# Shaping a minibinder against a bacterial methyltransferase family protein

The starting design was a helical minibinder of 69 residues, modelled against a bacterial methyltransferase family protein. All structures and outcomes here were computed, not measured.

Target sequence: MPETPAARLSDAELGASHIMEVGAGFWPAKTLLSAVELDLFSHLGGASMSGEEVGARLALHPRAIYDFLDALVALGFLERDGEGTDGRYRNSAEAAAFLDKQSPTYVGGFLEMCNARSYGFWGELTEALKTGEPQTEVKLTGKPIFEELYSDPARLEQFMQ

Starting design: QSLMEFFKEIMKKYHPEFRLIYGLDDIDIDDIDAFLDDDDGAIEYLERIFAAIGANPEPFEEFVRVLKQ

Co-folded model of the target and the binder:
Amino acid sequence: MPETPAARLSDAELGASHIMEVGAGFWPAKTLLSAVELDLFSHLGGASMSGEEVGARLALHPRAIYDFLDALVALGFLERDGEGTDGRYRNSAEAAAFLDKQSPTYVGGFLEMCNARSYGFWGELTEALKTGEPQTEVKLTGKPIFEELYSDPARLEQFMQ
Amino acid sequence: QSLMEFFKEIMKKYHPEFRLIYGLDDIDIDDIDAFLDDDDGAIEYLERIFAAIGANPEPFEEFVRVLKQ
């Protein structure tokens, strides 16, 4: 990248590309979160699979398998050998280290919670700004989950050890 | 950049939204940046986020082990 963003946004050459990149940031994020939800990286492990094998393993509809897997290649989480429907996919080094459950440095659990809970809560940010109300489990119980989960000093002490 | 430092920067940058979305009003700390710059403060903040989203303790404990590497 040769220039800073400011230099590329001179008065004479203003464009909307930064706006679109930020506003569409959920596209690559959800692509990754869906792959984590499917446990794709653990199913691959140290092996390689065709898109057809992945589809069968994960019970995915064939319509979008190759486009989905190729998006993950473009994001750097998978590597592909070969082309077209003969292509085979394997974990990148990054995915093998951090997104395969067999790895001692697995971080996918955090992303699973982001996908299952936080993603939807953040989808309600505009409502939260208008109402001042949190968009969390509190709305379901009427109590802060933090108080219920961490009102037990023994349990909290275990976390801090 | 370590994973711990990455999360410290994200939490500082988005603290106002995190506070609103996750209901973190009882974290009323005058200097949130100083609180989050400390490893123990950052871990406590993440713990409260995990609690707010209804996470069981085990996924958070596993995540902390990774952060401390």

The binder sat on a largely hydrophobic surface. From helix 1, its E17, F18, I21 and Y22 gathered around target W122, while its L20 lay against target A128, L129 and G132. Binder I53 and A55 met target M113. Binder F7, F50 and F63, from three different helices, converged on target F110.

## 1. F60I and F63Y

This mutant underperformed the starting design in silico. Both changes were in binder helix 4, where F63 had rested on target F110 and F60 had no consistent target contact. The mutant could not be placed confidently, so its contacts were unknown. A polar hydroxyl at 63 may have suited the hydrophobic patch poorly, but either change could have been responsible.

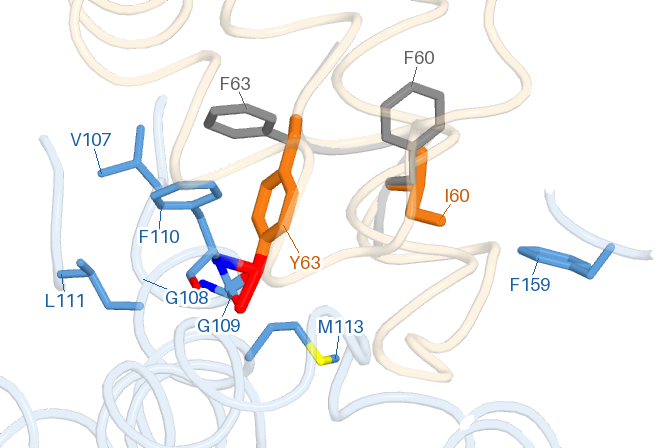
F63Y and F60I near target V107, F110 and M113, with old side chains gray, new ones orange and target residues blue. In every panel, a dashed line is a polar contact in that particular model; a bond that most other predictions lack is treated as absent in the text.

## 2. E47Y and F63M

Predicted affinity was essentially unchanged, and neither change was kept. In binder helix 3, E47 had made no lasting contact, whereas Y47 lay against target Y150 and L156 and hydrogen-bonded to the Y150 backbone. Binder M63 still met target F110. Further contacts formed with target M160, and one with target F146 disappeared. The added contacts brought no net benefit.

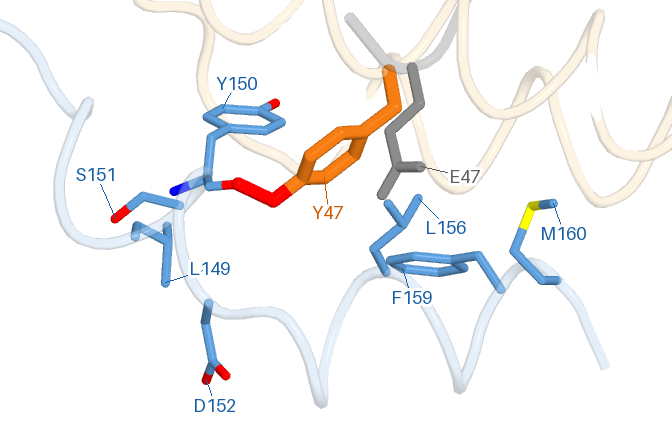
E47Y beside target Y150, L156 and M160.

## 3. I53A and F63L

These changes were predicted to strengthen binding, and the mutant became the best design so far. In binder helix 3, A53 gave up isoleucine's contact with target F121 but kept target M113 and R117, including a backbone hydrogen bond to R117. Binder L63 only grazed target V107 and F110.

The binder shifted, bringing its F50, P59 and E62 against target M113, G109 and Y106, respectively. Two smaller hydrophobic side chains may have let it settle more comfortably, though their effects could not be separated.

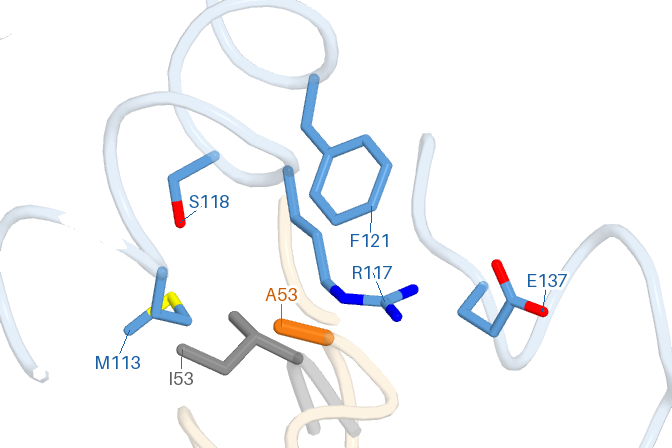
I53A near target M113, R117 and F121.

## 4. E44A and A55V

The modelled interaction stayed about as strong, so both changes were dropped. Binder position 44, in helix 3, had no regular target contact as either residue. In the loop after that helix, V55 touched target M113 just as alanine had. The extra methyl groups found no new partner.

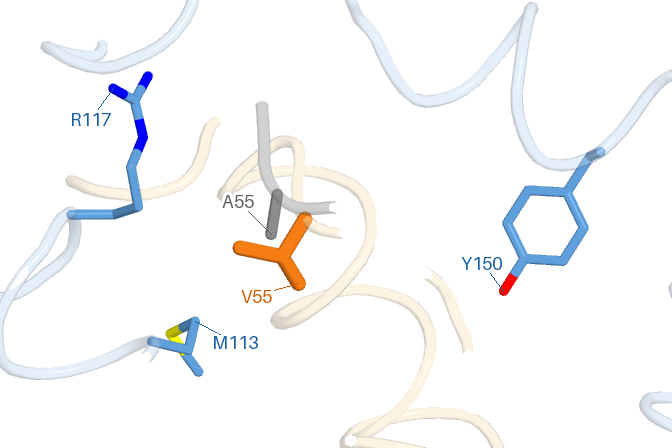
A55V near target M113, R117 and Y150.

## 5. F60Y and E62F

Predicted affinity was much lower than for the best design so far. In that design, binder F60 lay against target Y150 and binder E62 against target Y106. The mutant had no reliable placement. Adding a hydroxyl at 60 or trading the charge at 62 for a bulky ring could each have disturbed helix 4.

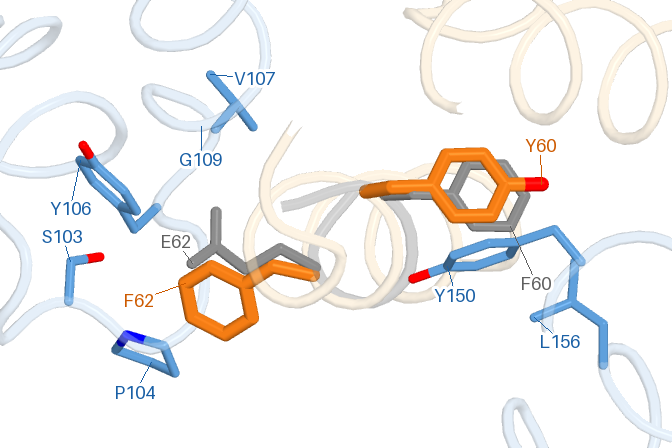
E62F and F60Y near target Y106 and Y150.

## 6. E62I and L63A

This pair was predicted to weaken binding greatly and was discarded. Binder I62 lost glutamate's contact with target Y106, and binder A63 only brushed target Y106 and V107. The binder moved, and although it found new contacts, its P59 left target G109 and its V66 left target T105 and V107. Helix 4 seemed to have slipped from its seat.

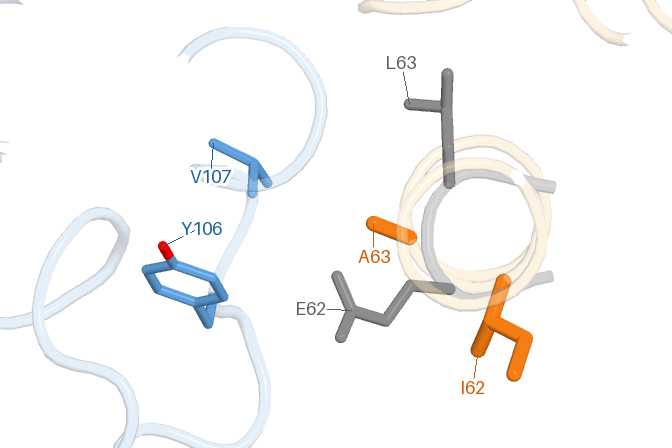
L63A and E62I near target Y106 and V107, with the old binder overlaid on the new pose.

## 7. A51T and L63Y

The mutant underperformed the best design so far in silico. In binder helix 3, T51 lost alanine's contact with target Y150. Binder Y63 pressed more fully on target V107 and F110 than leucine had, but binder F7 lost F110 while binder L46 gained it. As in mutant 1, tyrosine at 63 may have fitted this shared patch badly, though again it was not tested alone.

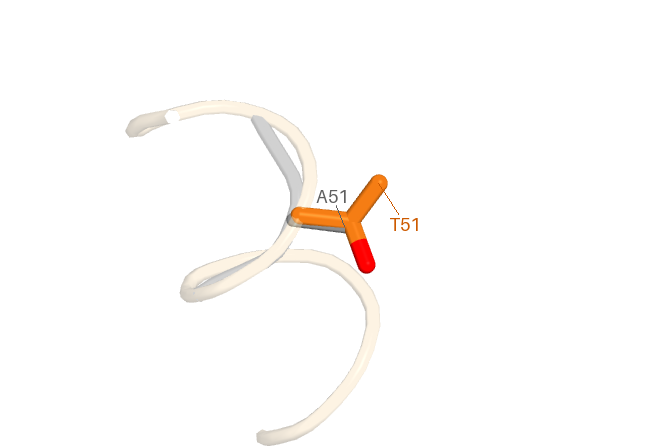
A51T, with the old binder overlaid on the new pose and no target residue near enough to draw.

## 8. E62R and V66T

The modelled interaction got weaker, and neither change was retained. Binder R62 stayed against target Y106 and added hydrogen bonds to the backbone of target K101 and S103. Binder T66, further along helix 4, kept valine's contacts with target T105 and V107. The contacts did not explain the loss, but the charge reversal or a hydroxyl beside a hydrophobic residue may have carried a cost.

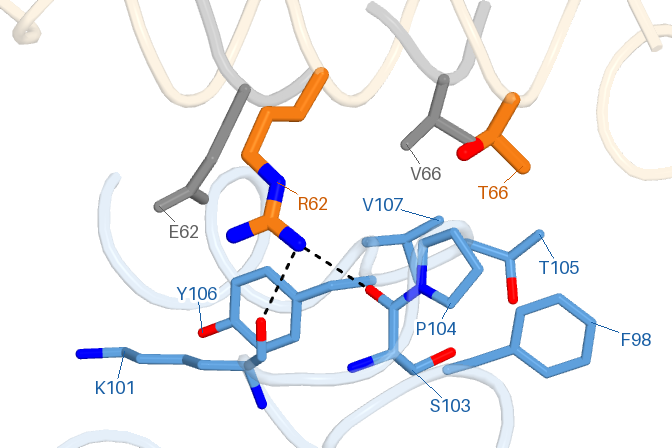
V66T and E62R near target K101, S103, T105, Y106 and V107.

## 9. F60M and E62I

In silico, this mutant underperformed by a wide margin. Binder M60 lost the ring's contact with target Y150, binder I62 scarcely reached target Y106, and the binder shifted. Both mutants containing E62I had now fared badly, suggesting that isoleucine, which branches close to the backbone, was a poor substitute for the longer, polar glutamate.

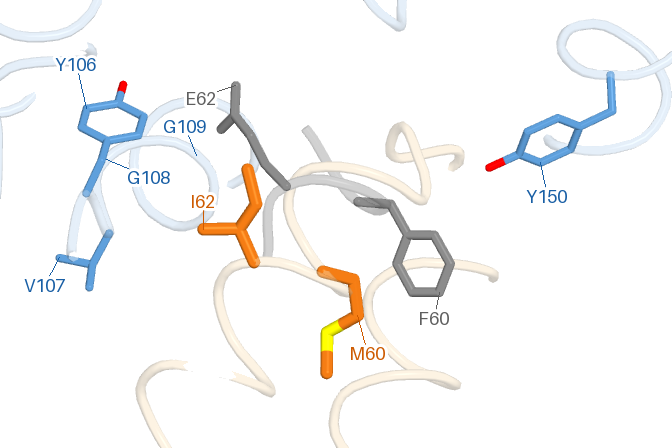
E62I and F60M near target Y106 and Y150.

## 10. F7I and I21Y

Predicted affinity fell sharply, and the pair was dropped. Both changes were in binder helix 1. F7 had touched target F110, while I21 had nestled among target F121, W122 and L125 and made a backbone-to-backbone hydrogen bond with target Q135. No trustworthy pose emerged. Tyrosine may have been too large for that niche, or isoleucine too short to reach F110.

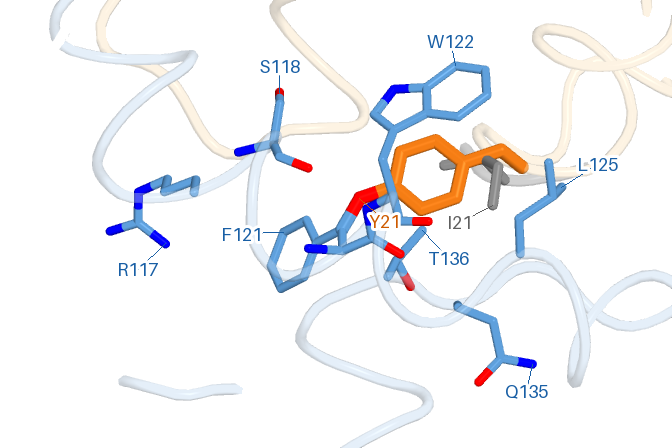
I21Y among target F121, W122, L125 and Q135.

## 11. P16E and F18I

This mutant outperformed the best design so far in silico and replaced it. Binder I18 rested on target W122, as phenylalanine had, and binder position 16 stayed without a steady contact. The gain was therefore not evident from the contacts. Replacing proline, which lacks a backbone NH, may have steadied helix 1, or isoleucine may have fitted the tryptophan better.

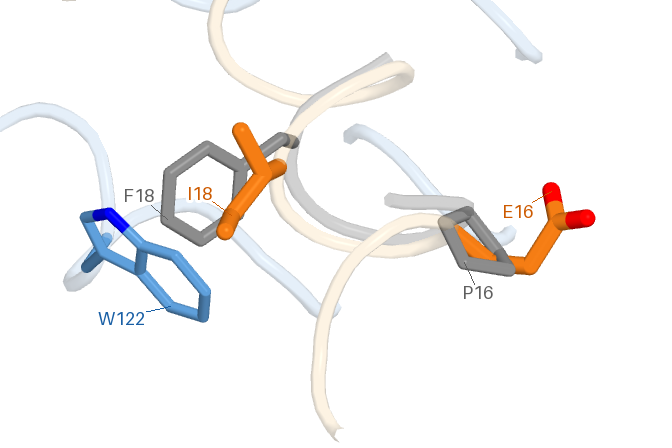
F18I and P16E with target W122.

## 12. A52R and F60H

The modelled interaction became much weaker, with no confident placement, and both changes were discarded. In binder helix 3, A52 had just skimmed target T136 and I145, where a long, charged arginine may have been hard to accommodate. Binder F60 no longer had a steady target contact in the best design so far, so any harm from histidine might have come through the binder's own packing.

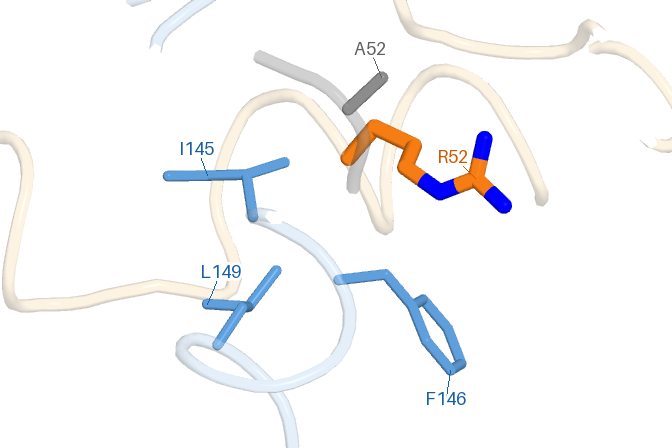
A52R near target I145, F146 and L149, with the mutant overlaid on the earlier design's pose.

## 13. F7Y and P57I

These changes were predicted to weaken binding substantially and were not kept. Binder Y7 still met target F110, but binder I57 lost proline's contact with target R155. A new contact between binder E47 and target F146 did not compensate. Proline may have shaped the start of helix 4, or the added hydroxyl at 7 may have been unwelcome among hydrophobic neighbors.

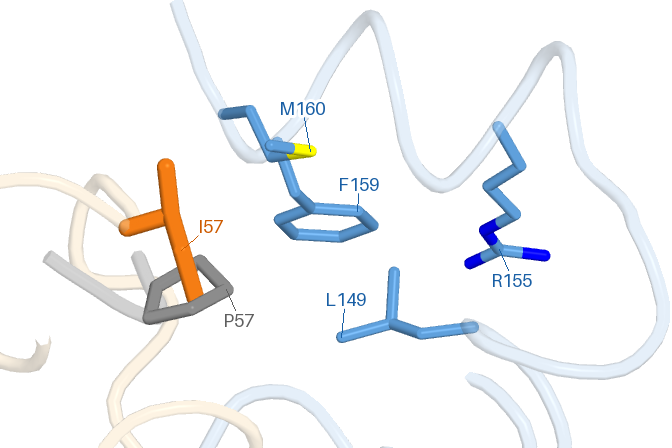
P57I near target R155 and F159.

## 14. E61Q and E62D

Predicted affinity was lower, so the best design so far stood. Binder Q61 lost glutamate's contact with target F159, binder D62 made only glancing contact with target Y106, and the pose moved. Aspartate preserved the charge but was one carbon shorter, hinting that reach mattered at 62, although the change at 61 could also have contributed.

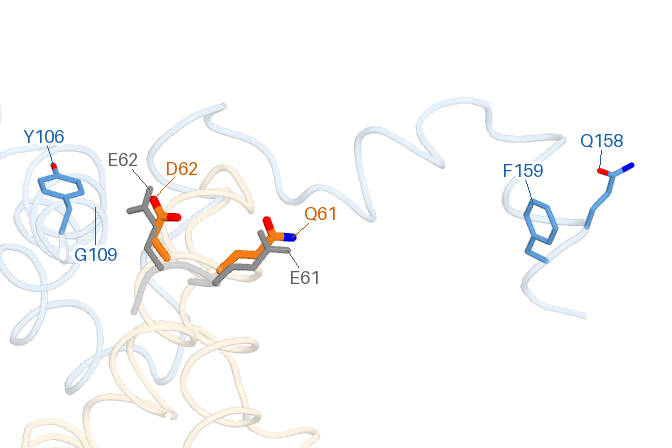
E62D and E61Q near target Y106 and F159.

## 15. E17L and D33E

The modelled interaction got stronger, making this mutant the best design so far. In binder helix 1, L17 kept glutamate's contact with target W122 but lost target L125. Binder position 33, in helix 2, had no stable target contact before or after. Leucine plausibly suited the hydrophobic tryptophan face better than a carboxylate, though glutamate at 33 may also have favored the helix.

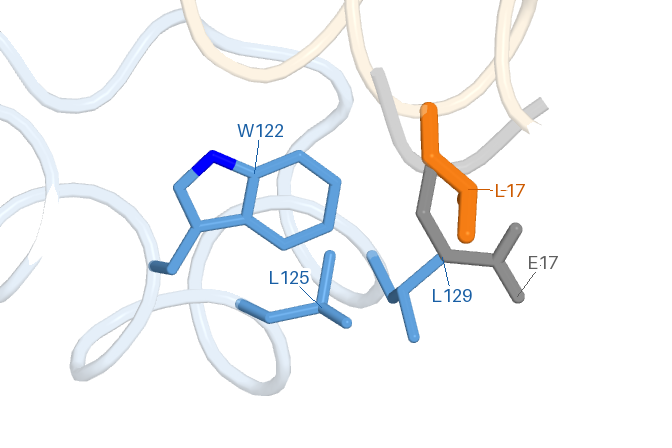
E17L near target W122, L125 and L129.

## 16. A42V and P59G

The mutant performed about equally in silico and was not adopted. Binder position 42, in helix 3, made no sustained target contact either way. In binder helix 4, P59 had rested on target G109, whereas G59 only lightly touched target G109 and F110. That proline contact appeared dispensable in this pairing.

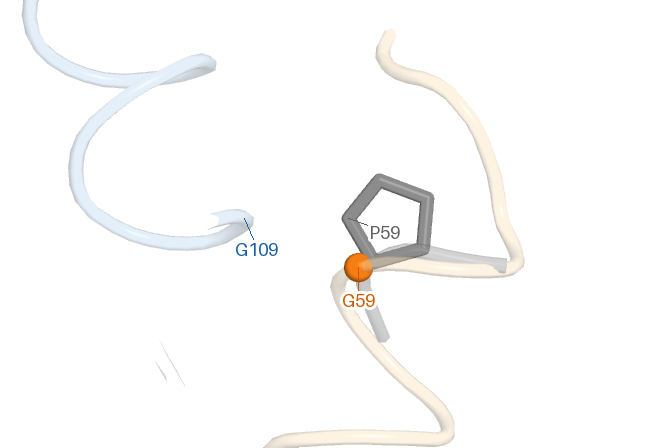
P59G beside target G109.

## 17. R19I and E62Q

Predicted affinity held level, and neither change was carried forward. Binder position 19, in helix 1, remained without a steady contact. Binder Q62 kept target Y106 and added a hydrogen bond to the backbone of target G109, while binder L63 lost target V107. Glutamine matches glutamate in length, suggesting that shape and polarity mattered more at 62 than negative charge.

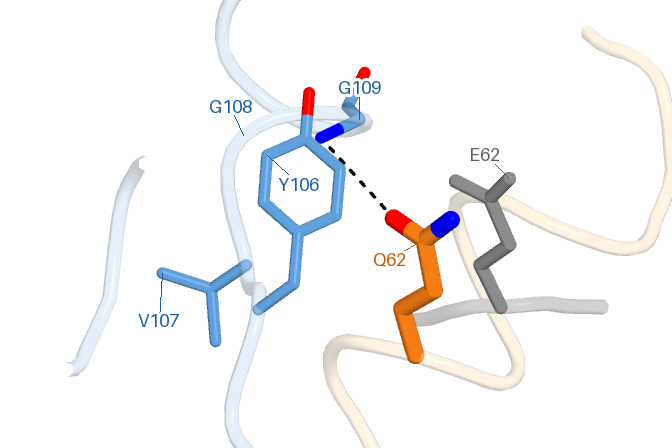
E62Q near target Y106, V107 and G109.

## The final design

Mutant 15 was the best overall, carrying P16E, E17L, F18I, D33E, I53A and F63L. It had a confidently modelled interface and far higher predicted affinity than the starting design.

Final design: QSLMEFFKEIMKKYHELIRLIYGLDDIDIDDIEAFLDDDDGAIEYLERIFAAAGANPEPFEELVRVLKQ

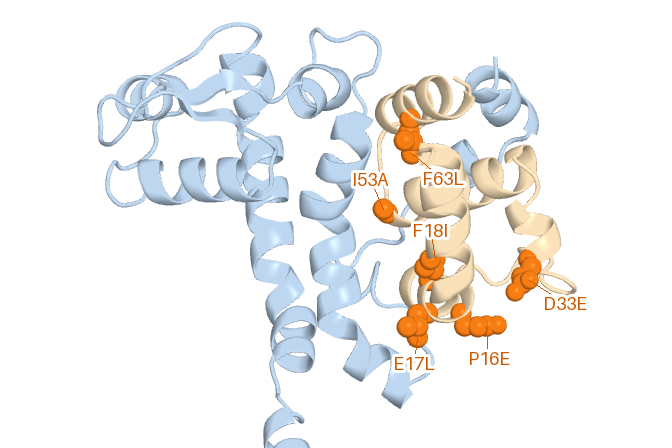
The final complex, with the target pale blue, the binder pale orange and side chains that differ from the start as orange spheres.

## What this target wants from a binder

The predictions favored hydrophobic cover around target W122, supplied by leucine at binder position 17 and isoleucine at 18 and 21. Binder L20 and Y22 completed that patch, the tyrosine hydrogen-bonding to target S118 and W122.

Around target F110 and M113, they favored phenylalanine at binder positions 7 and 50, together with a small alanine at 53 and leucine at 63. Binder A51 and P57 sat against target Y150. Along target T105 to V107, the preferred residues were valine at binder position 66 and glutamate or glutamine at 62.

The predictions disfavored mutants with tyrosine at binder positions 7, 21 or 63, arginine at 52, a replacement for F60 or P57, or a shorter, hydrophobic or positive residue at 62. Because changes always came in pairs, each of these preferences remained an inference. Overall, well-fitted side chains seemed to matter more than added bulk or extra contacts.